The binder covers a patch on a MarR-type helix-turn-helix protein from Schleiferilactobacillus. Much of the patch is the face of a helix, where polar side chains lie beside leucines, and the rest comes from neighboring strands, loops and another helix. All structures here are computed, so every effect on binding is a prediction rather than a measurement.

Target sequence: MTDLAQLKEITRMNRQLRRAERSLLRHFAAQHGLTPNQLLVLDTVTDTPGLSLSQLADLVQLNKSTVSTVLDGLLQRGFVAAQPDPANASRYQVTITAAGQQVTEGIYAAYLRALSSQLQLTDGEIQTIAAFLHRLTTRLKKAGPV

Starting binder sequence: MSEREEEILRRAKFIYALYMSSVFDSEEERRRAFRESARRYKESGDEELFEIGEAIEKNYPEYF

Backbone model:
Amino acid sequence: MTDLAQLKEITRMNRQLRRAERSLLRHFAAQHGLTPNQLLVLDTVTDTPGLSLSQLADLVQLNKSTVSTVLDGLLQRGFVAAQPDPANASRYQVTITAAGQQVTEGIYAAYLRALSSQLQLTDGEIQTIAAFLHRLTTRLKKAGPV
Amino acid sequence: MSEREEEILRRAKFIYALYMSSVFDSEEERRRAFRESARRYKESGDEELFEIGEAIEKNYPEYF
Repeated sequence: MTDLAQLKEITRMNRQLRRAERSLLRHFAAQHGLTPNQLLVLDTVTDTPGLSLSQLADLVQLNKSTVSTVLDGLLQRGFVAAQPDPANASRYQVTITAAGQQVTEGIYAAYLRALSSQLQLTDGEIQTIAAFLHRLTTRLKKAGPV
Repeated sequence: MSEREEEILRRAKFIYALYMSSVFDSEEERRRAFRESARRYKESGDEELFEIGEAIEKNYPEYF
């Protein structure tokens, strides 16, 4: 029997797990000289290639004083590039470079190795957790808000 | 102008557009951030980045 107190505890544990995961990921980003905001921009450009400056700023919702500095730092390091928009030469599109892709892949590879080492899950435990999380995610997406 | 010089200028123009299209608390802060960007390019130790910083200063002297 699941009661509301047990569900509340599960939601609290999930928040704590996600905080630990984010902290670990940020640790490896820092080892590659990236701030959390820089990793956020790299992830966003990876997920949605060819974003305009305006679209990127909207998606990352960064502090107004930092948007330009974050992107400029990534441009200077060669992790992103900007090109004129073919439809409007007064606008620019932002894309990830090969170097940006490599650093992102390296960060996530290190993160996943650390996660594996710290959790030491068996194949059976991984399969059980994955099936459970899949069911929860599917049920919540299908139901939508009440 | 050579293809390389055109690329350097294009990158300098993009950096200008980046700082001018963003929202800053004041024009003074915008100008400072733009100047600091040019300085960082010139101090990077990379020849191409140095040329971008030089192009910024040359093409937007009113900010320096």

The starting minibinder, 64 residues long, is our initial baseline. Its first helix lays Phe14 and Leu18 against the target, and the following loop reaches target Lys64 and Ser68. Binder Tyr19, Ser37, Arg40 and Tyr41 gather around target Asp72.

Trial 1 changes Ser22 to Arg, Phe24 to Met and Leu49 to Arg, and the binder is now predicted to bind the target far less readily. In the baseline, loop residue Ser22 hydrogen-bonds to target Ser68 and the backbone of Lys64, while Phe24 and Leu49 only graze the target. The variant has no reliable placement, so its contacts are unknown. Arginine may be too long for serine's role, but the changes cannot be separated.

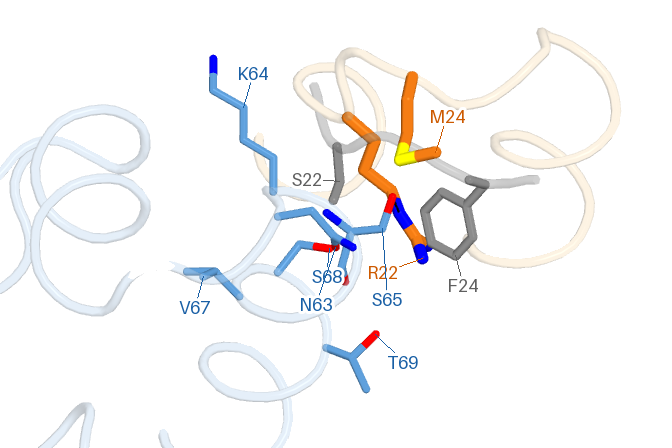
Ser22 to Arg and Phe24 to Met near target Lys64, Ser65 and Ser68, with old side chains in gray, new ones in orange and target residues in blue. The close-ups each come from a single predicted structure, whose polar contacts are dashed; a bond that most other predictions lack is treated as absent in the text.

In trial 2, substituting Leu18 to Arg and Tyr41 to Phe sharply reduces predicted affinity. Leu18 rests against target Leu53, Ser68, Leu71 and Asp72, and Tyr41, in the second helix, hydrogen-bonds to Asp72. No convincing complex emerges. Putting a charge among leucines could be costly, as could removing tyrosine's hydroxyl.

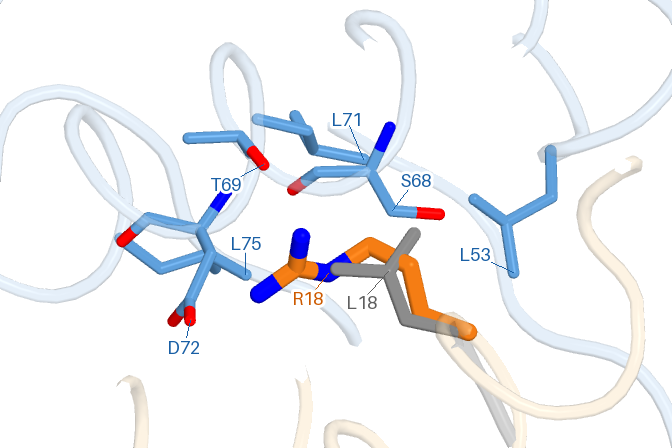
Leu18 to Arg, overlaid on the baseline pose, with target Leu53, Ser68, Leu71 and Asp72.

Trial 3, Ser21 to Leu, appears to impair modeled binding severely. Ser21, at the end of the first helix, has no consistent contact with the target, yet the leucine variant cannot be placed with confidence. The contacts do not explain this.

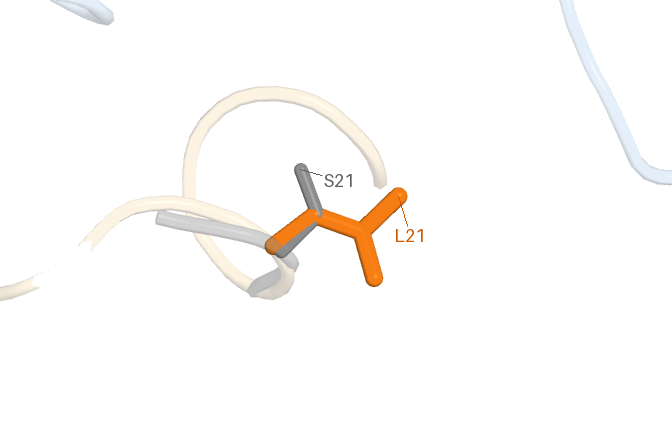
Ser21 to Leu, overlaid on the baseline pose, with no target residue near enough to be drawn.

Trial 4 applies Lys13 to Asn, Val23 to Pro and Tyr41 to Val, yielding a much looser predicted binder. Lys13 only brushes target Tyr92, Val23 leans on Lys64, and Tyr41 meets Asp72 and Gln76. The new arrangement is uncertain. Valine cannot supply tyrosine's hydrogen bond, and proline may constrain the loop, so there are several suspects.

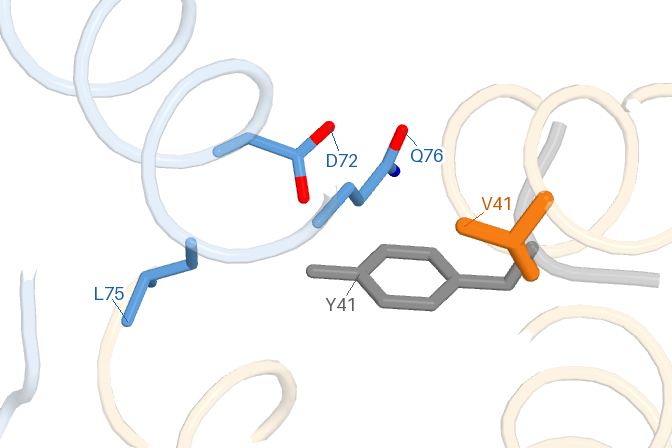
Tyr41 to Val beside target Asp72, Leu75 and Gln76.

With Ala17 to Asp and Val23 to Asn in trial 5, the binder is expected to bind more readily. Ala17, in the first helix, simply sits against target Tyr92; aspartate keeps that contact and adds a hydrogen bond, as suits a carboxylate near a tyrosine hydroxyl. Asn23 gives up valine's packing and only skims target Lys64 and Ser65. Elsewhere, the backbone of binder Ser21 bonds to Lys64 and Ser22 settles against Ser65, while Phe14 leaves target Leu53. The Tyr92 bond is a plausible contributor, though it is not tested alone. Both changes enter the baseline.

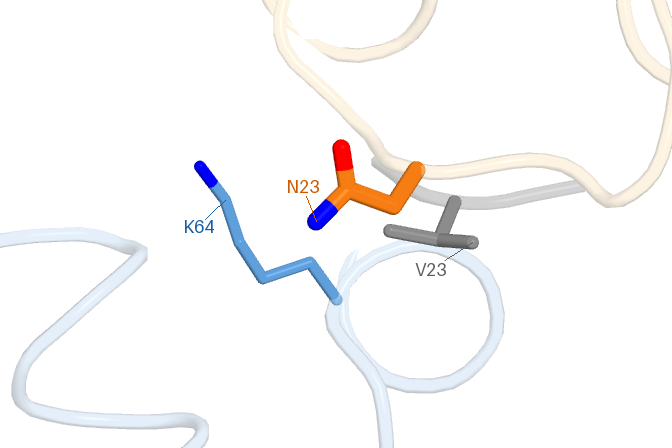
Val23 to Asn next to target Lys64.

The trial 6 substitutions, Ile15 to Met, Asp17 to Glu and Tyr41 to Phe, greatly reduce computed affinity. Ile15 lies lightly against target Asp72 and Leu75, while Asp17 and Tyr41 hydrogen-bond to Tyr92 and Asp72 respectively. No dependable pose is found. Glutamate may overreach, and phenylalanine again lacks the hydroxyl, so even conservative changes can threaten polar contacts.

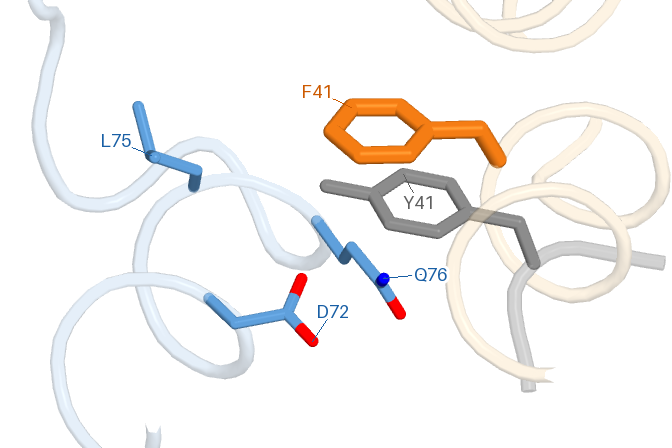
Tyr41 to Phe with target Asp72, Leu75 and Gln76.

Trial 7, Leu49 to Asn, appears to improve predicted binding. Leu49, in the third helix, hardly reaches target Gln76, whereas asparagine hydrogen-bonds to that residue's backbone. Because this change stands alone, the gain belongs to it, probably because a short amide suits this polar edge better than a hydrocarbon does. Asn49 is carried forward.

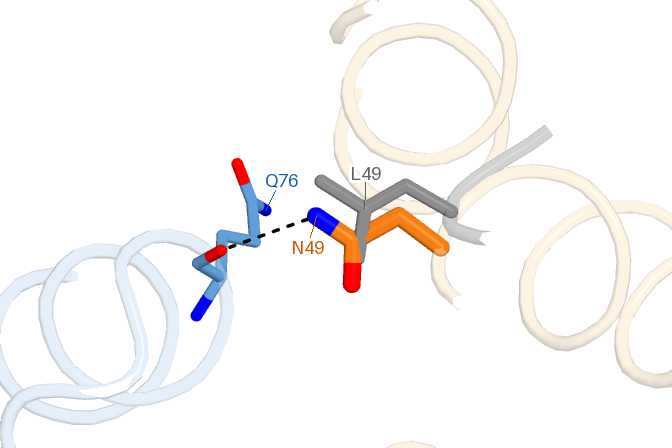
Leu49 to Asn beside target Gln76.

In trial 8, Phe14 to Ile, Ser21 to Leu and Tyr41 to Arg together yield a tighter predicted binder. Ile14 keeps phenylalanine's packing against target Ala82 and Tyr92 but loses Leu75. Leu21 hydrogen-bonds through its own backbone to target Lys64, which Ser21 only grazes in this baseline. Arg41 retains the Gln76 contact and replaces tyrosine's hydrogen bond with a salt bridge to Asp72 and a bond to its backbone. Binder Leu18 also gains packing against Leu71, Asn49 against Gln76, and Ser22 trades packing on Ser65 for a bond to its backbone.

Pairing opposite charges is an attractive explanation, but no change here is isolated. Notice that Leu21 fares badly alone in trial 3, so its effect may depend on its surroundings. All three changes join the baseline.

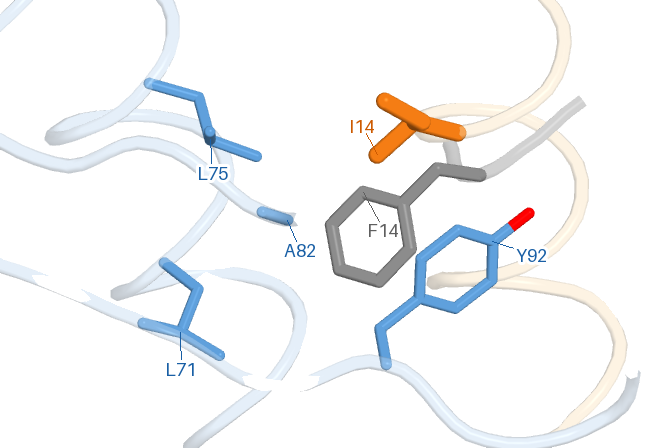
Phe14 to Ile among target Leu71, Leu75, Ala82 and Tyr92.

After Ile14 to Tyr and Arg41 to Phe in trial 9, the binder is predicted to bind much less readily. Tyr14 actually touches more of the target, adding Gln83, Pro84 and a hydrogen bond to the Ala82 backbone, and binder Leu21 reaches Tyr92. However, Phe41 keeps only Gln76 and lets go of Asp72. Binder Ser22 also loses its bonds to the target backbone, and Asn49 its packing. The added contacts seem unable to compensate for the lost polar ones.

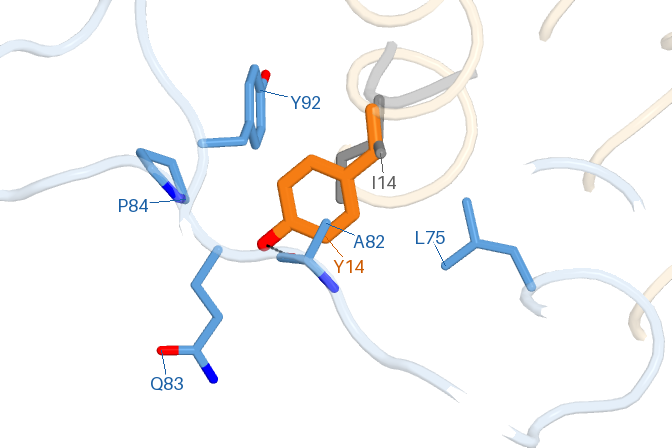
Ile14 to Tyr with target Ala82, Gln83, Pro84 and Tyr92.

The Leu18 to Tyr substitution in trial 10 reduces predicted affinity drastically. Leu18 nestles against target Ser68, Leu71 and Asp72, and its backbone hydrogen-bonds to Ser68. With tyrosine, the binder finds no well-defined position. This lone change suggests a spot that fits leucine's size and nonpolar character closely.

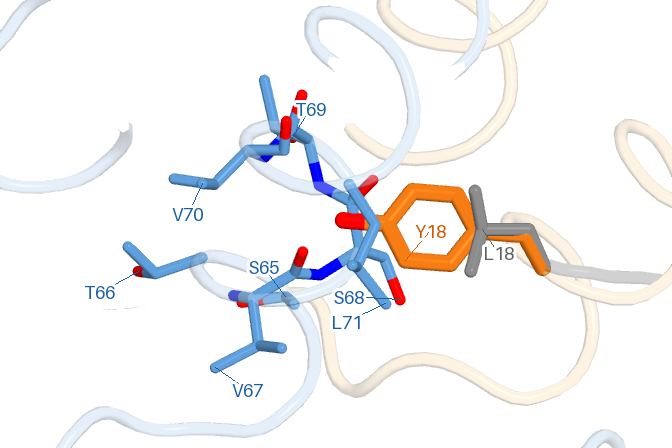
Leu18 to Tyr, overlaid on the baseline pose, near target Ser68, Thr69 and Leu71.

Trial 11, with Ser37 to Glu, Arg41 to Ser and Ser44 to Leu, appears to impair computed binding heavily. All three lie in the second helix, where Ser37 and Arg41 engage target Asp72 and Ser44 just brushes Gln76. The variant's pose is unresolved. Adding a negative charge near Asp72 while removing a positive one is probably unfavorable, though the individual costs are unknown.

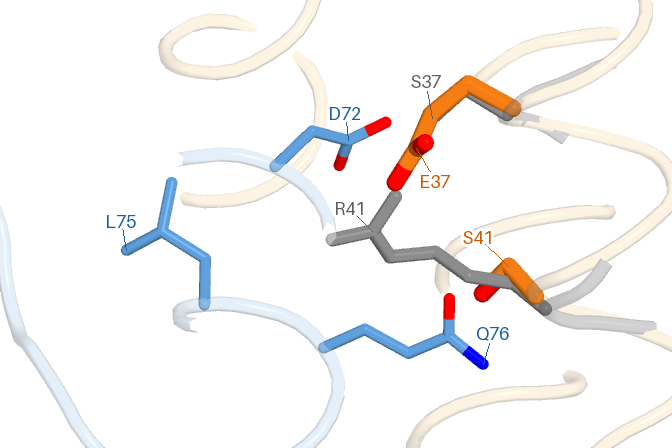
Arg41 to Ser and Ser37 to Glu, overlaid on the baseline pose, with target Asp72, Leu75 and Gln76.

Trial 12 applies Arg11 to Phe, Lys13 to Leu and Phe24 to Asn, giving a far looser predicted binder. Arg11 and Lys13 make only glancing contact with target Leu75 and Tyr92, while Phe24 rests on Ser65. No trustworthy complex results, and these modest contacts do little to explain so large a decline.

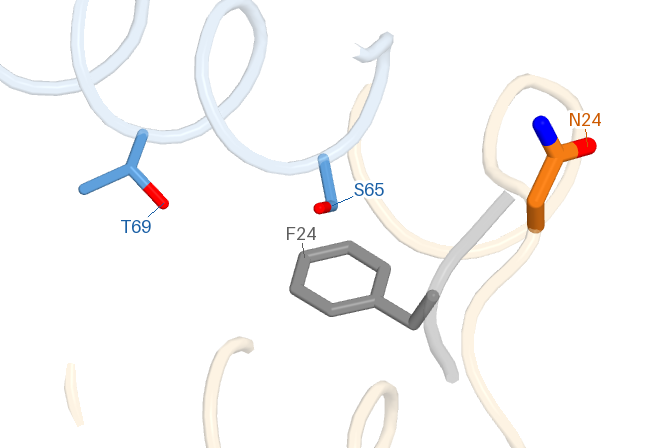
Phe24 to Asn near target Ser65 and Thr69.

With Ser22 to Asp in trial 13, the binder is expected to bind less readily. Serine hydrogen-bonds to target Ser68 and the backbones of Lys64 and Ser65; aspartate loses all of this and lies against Leu53 instead. Binder Leu21 also loses its bond to Lys64, and Asn49 its packing against Gln76. A small hydroxyl can both donate and accept hydrogen bonds, which may be why the larger carboxylate, only an acceptor, cannot replace it.

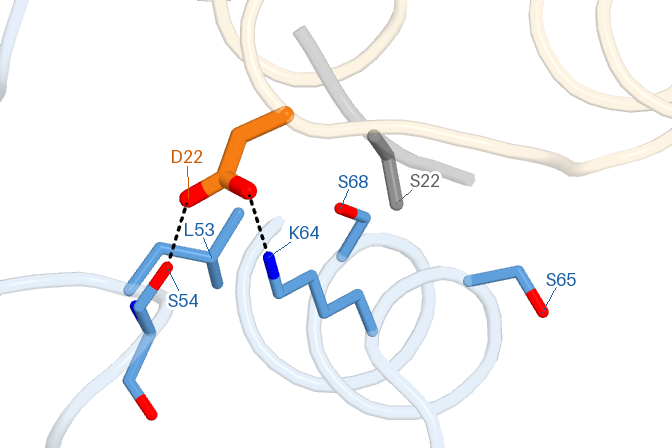
Ser22 to Asp with target Leu53, Lys64, Ser65 and Ser68.

In trial 14, the Ser37 to Asn substitution greatly reduces modeled affinity. Ser37 hydrogen-bonds to target Asp72, and the variant has no credible docking arrangement. Asparagine can also donate a hydrogen bond, so the likely problem is size or geometry, which would fit the glutamate variant too.

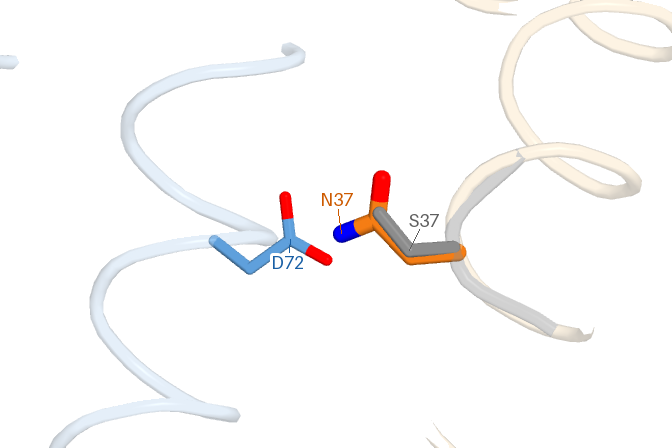
Ser37 to Asn, overlaid on the baseline pose, beside target Asp72.

Trial 15, Leu18 to Asn with Asn23 to Asp, appears to weaken predicted binding severely. In the current baseline, Asn23 lies against target Lys64 and hydrogen-bonds to the backbones of Lys64 and Ser65. The variant cannot be positioned reliably. Aspartate lacks asparagine's donor group, and a polar residue at binder position 18 probably suits target Leu71 poorly; either could be responsible.

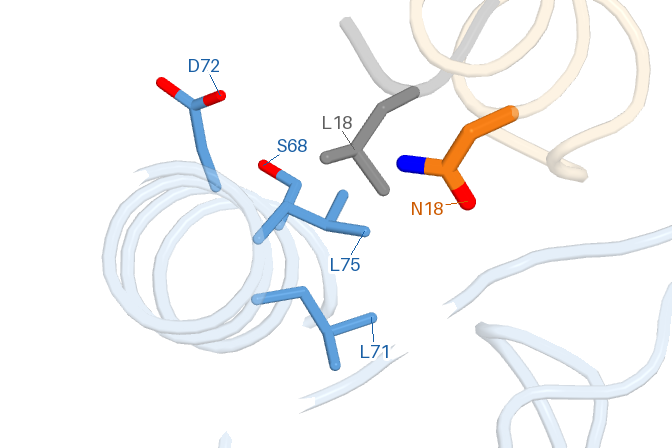
Leu18 to Asn among target Ser68, Leu71, Asp72 and Leu75.

Applied together in trial 16, Ile14 to Tyr and Leu18 to Tyr yield a much looser predicted binder. Rings replace the aliphatic side chains that meet target Ala82, Tyr92 and Leu71, and the pose becomes uncertain. Tyr18 alone does similar damage, so this says little about Tyr14.

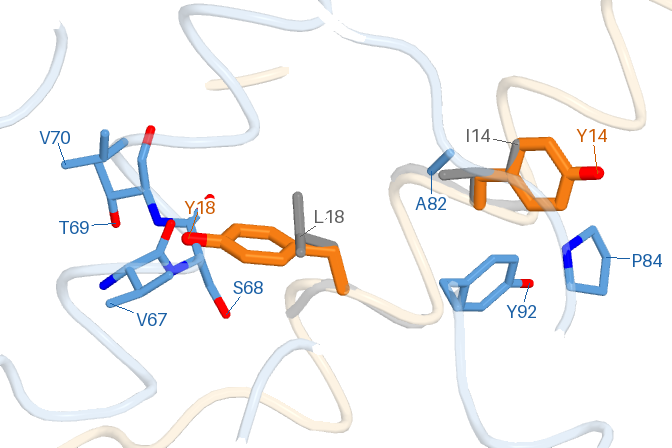
Leu18 to Tyr and Ile14 to Tyr, overlaid on the baseline pose, with target Ser68, Ala82, Pro84 and Tyr92.

With Leu18 to Lys and Ser22 to Asn in trial 17, the binder is predicted to bind far less readily. Lysine brings a charge to the position facing target Leu71, and asparagine enlarges the residue bonded to Ser68 and the neighboring backbone. No settled complex is obtained. Both positions are sensitive when changed alone, so both may contribute.

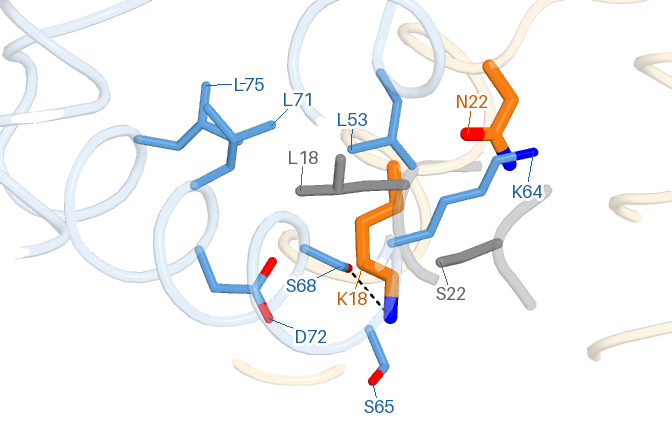
Leu18 to Lys and Ser22 to Asn with target Lys64, Ser65, Ser68 and Leu71.

The best design overall is the baseline from trial 8, which carries Ile14, Asp17, Leu21, Asn23, Arg41 and Asn49. It is predicted to bind far better than the starting design, and its interface is modeled with confidence.

Final binder sequence: MSEREEEILRRAKIIYDLYMLSNFDSEEERRRAFRESARRRKESGDEENFEIGEAIEKNYPEYF

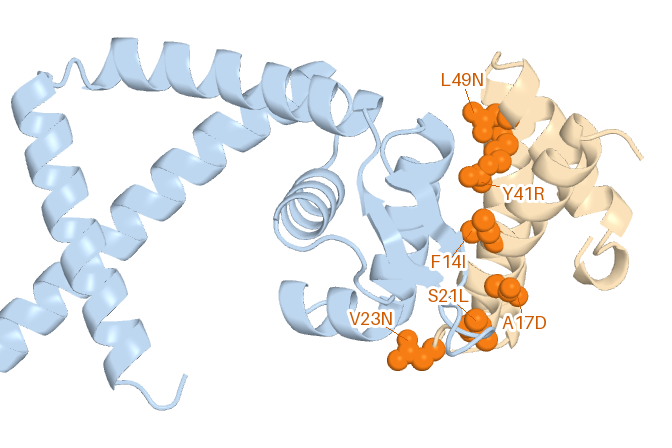
The whole final complex, with the target in pale blue, the binder in pale orange and side chains that differ from the start as orange spheres.

For this target, the predictions favor a compact hydrophobic contact surrounded by closely fitted polar groups. Binder Leu18 supplies that contact at target Leu71, with Ile14 against Ala82 and Tyr92 and Ile15 against Leu75. Target Asp72 is best served by hydrogen-bond donors and positive charges: Tyr19, a small Ser37, Arg40 and Arg41. The target's Lys64 to Ser68 stretch suits small neutral polar residues, Ser22 and Asn23, in the binder's loop. At the edges, Asn49 bonds to the backbone of target Gln76 and Asp17 to Tyr92, although among the retained changes only Asn49 shows a benefit on its own.

The predictions argue against aromatic, charged or polar replacements for Leu18, and against enlarging Ser22 or Ser37. They also disfavor residues at binder position 41 that cannot reach and bond to target Asp72. The evidence is firmest for Tyr18, Asp22 and Asn37, each tried alone; the rest comes from combined changes.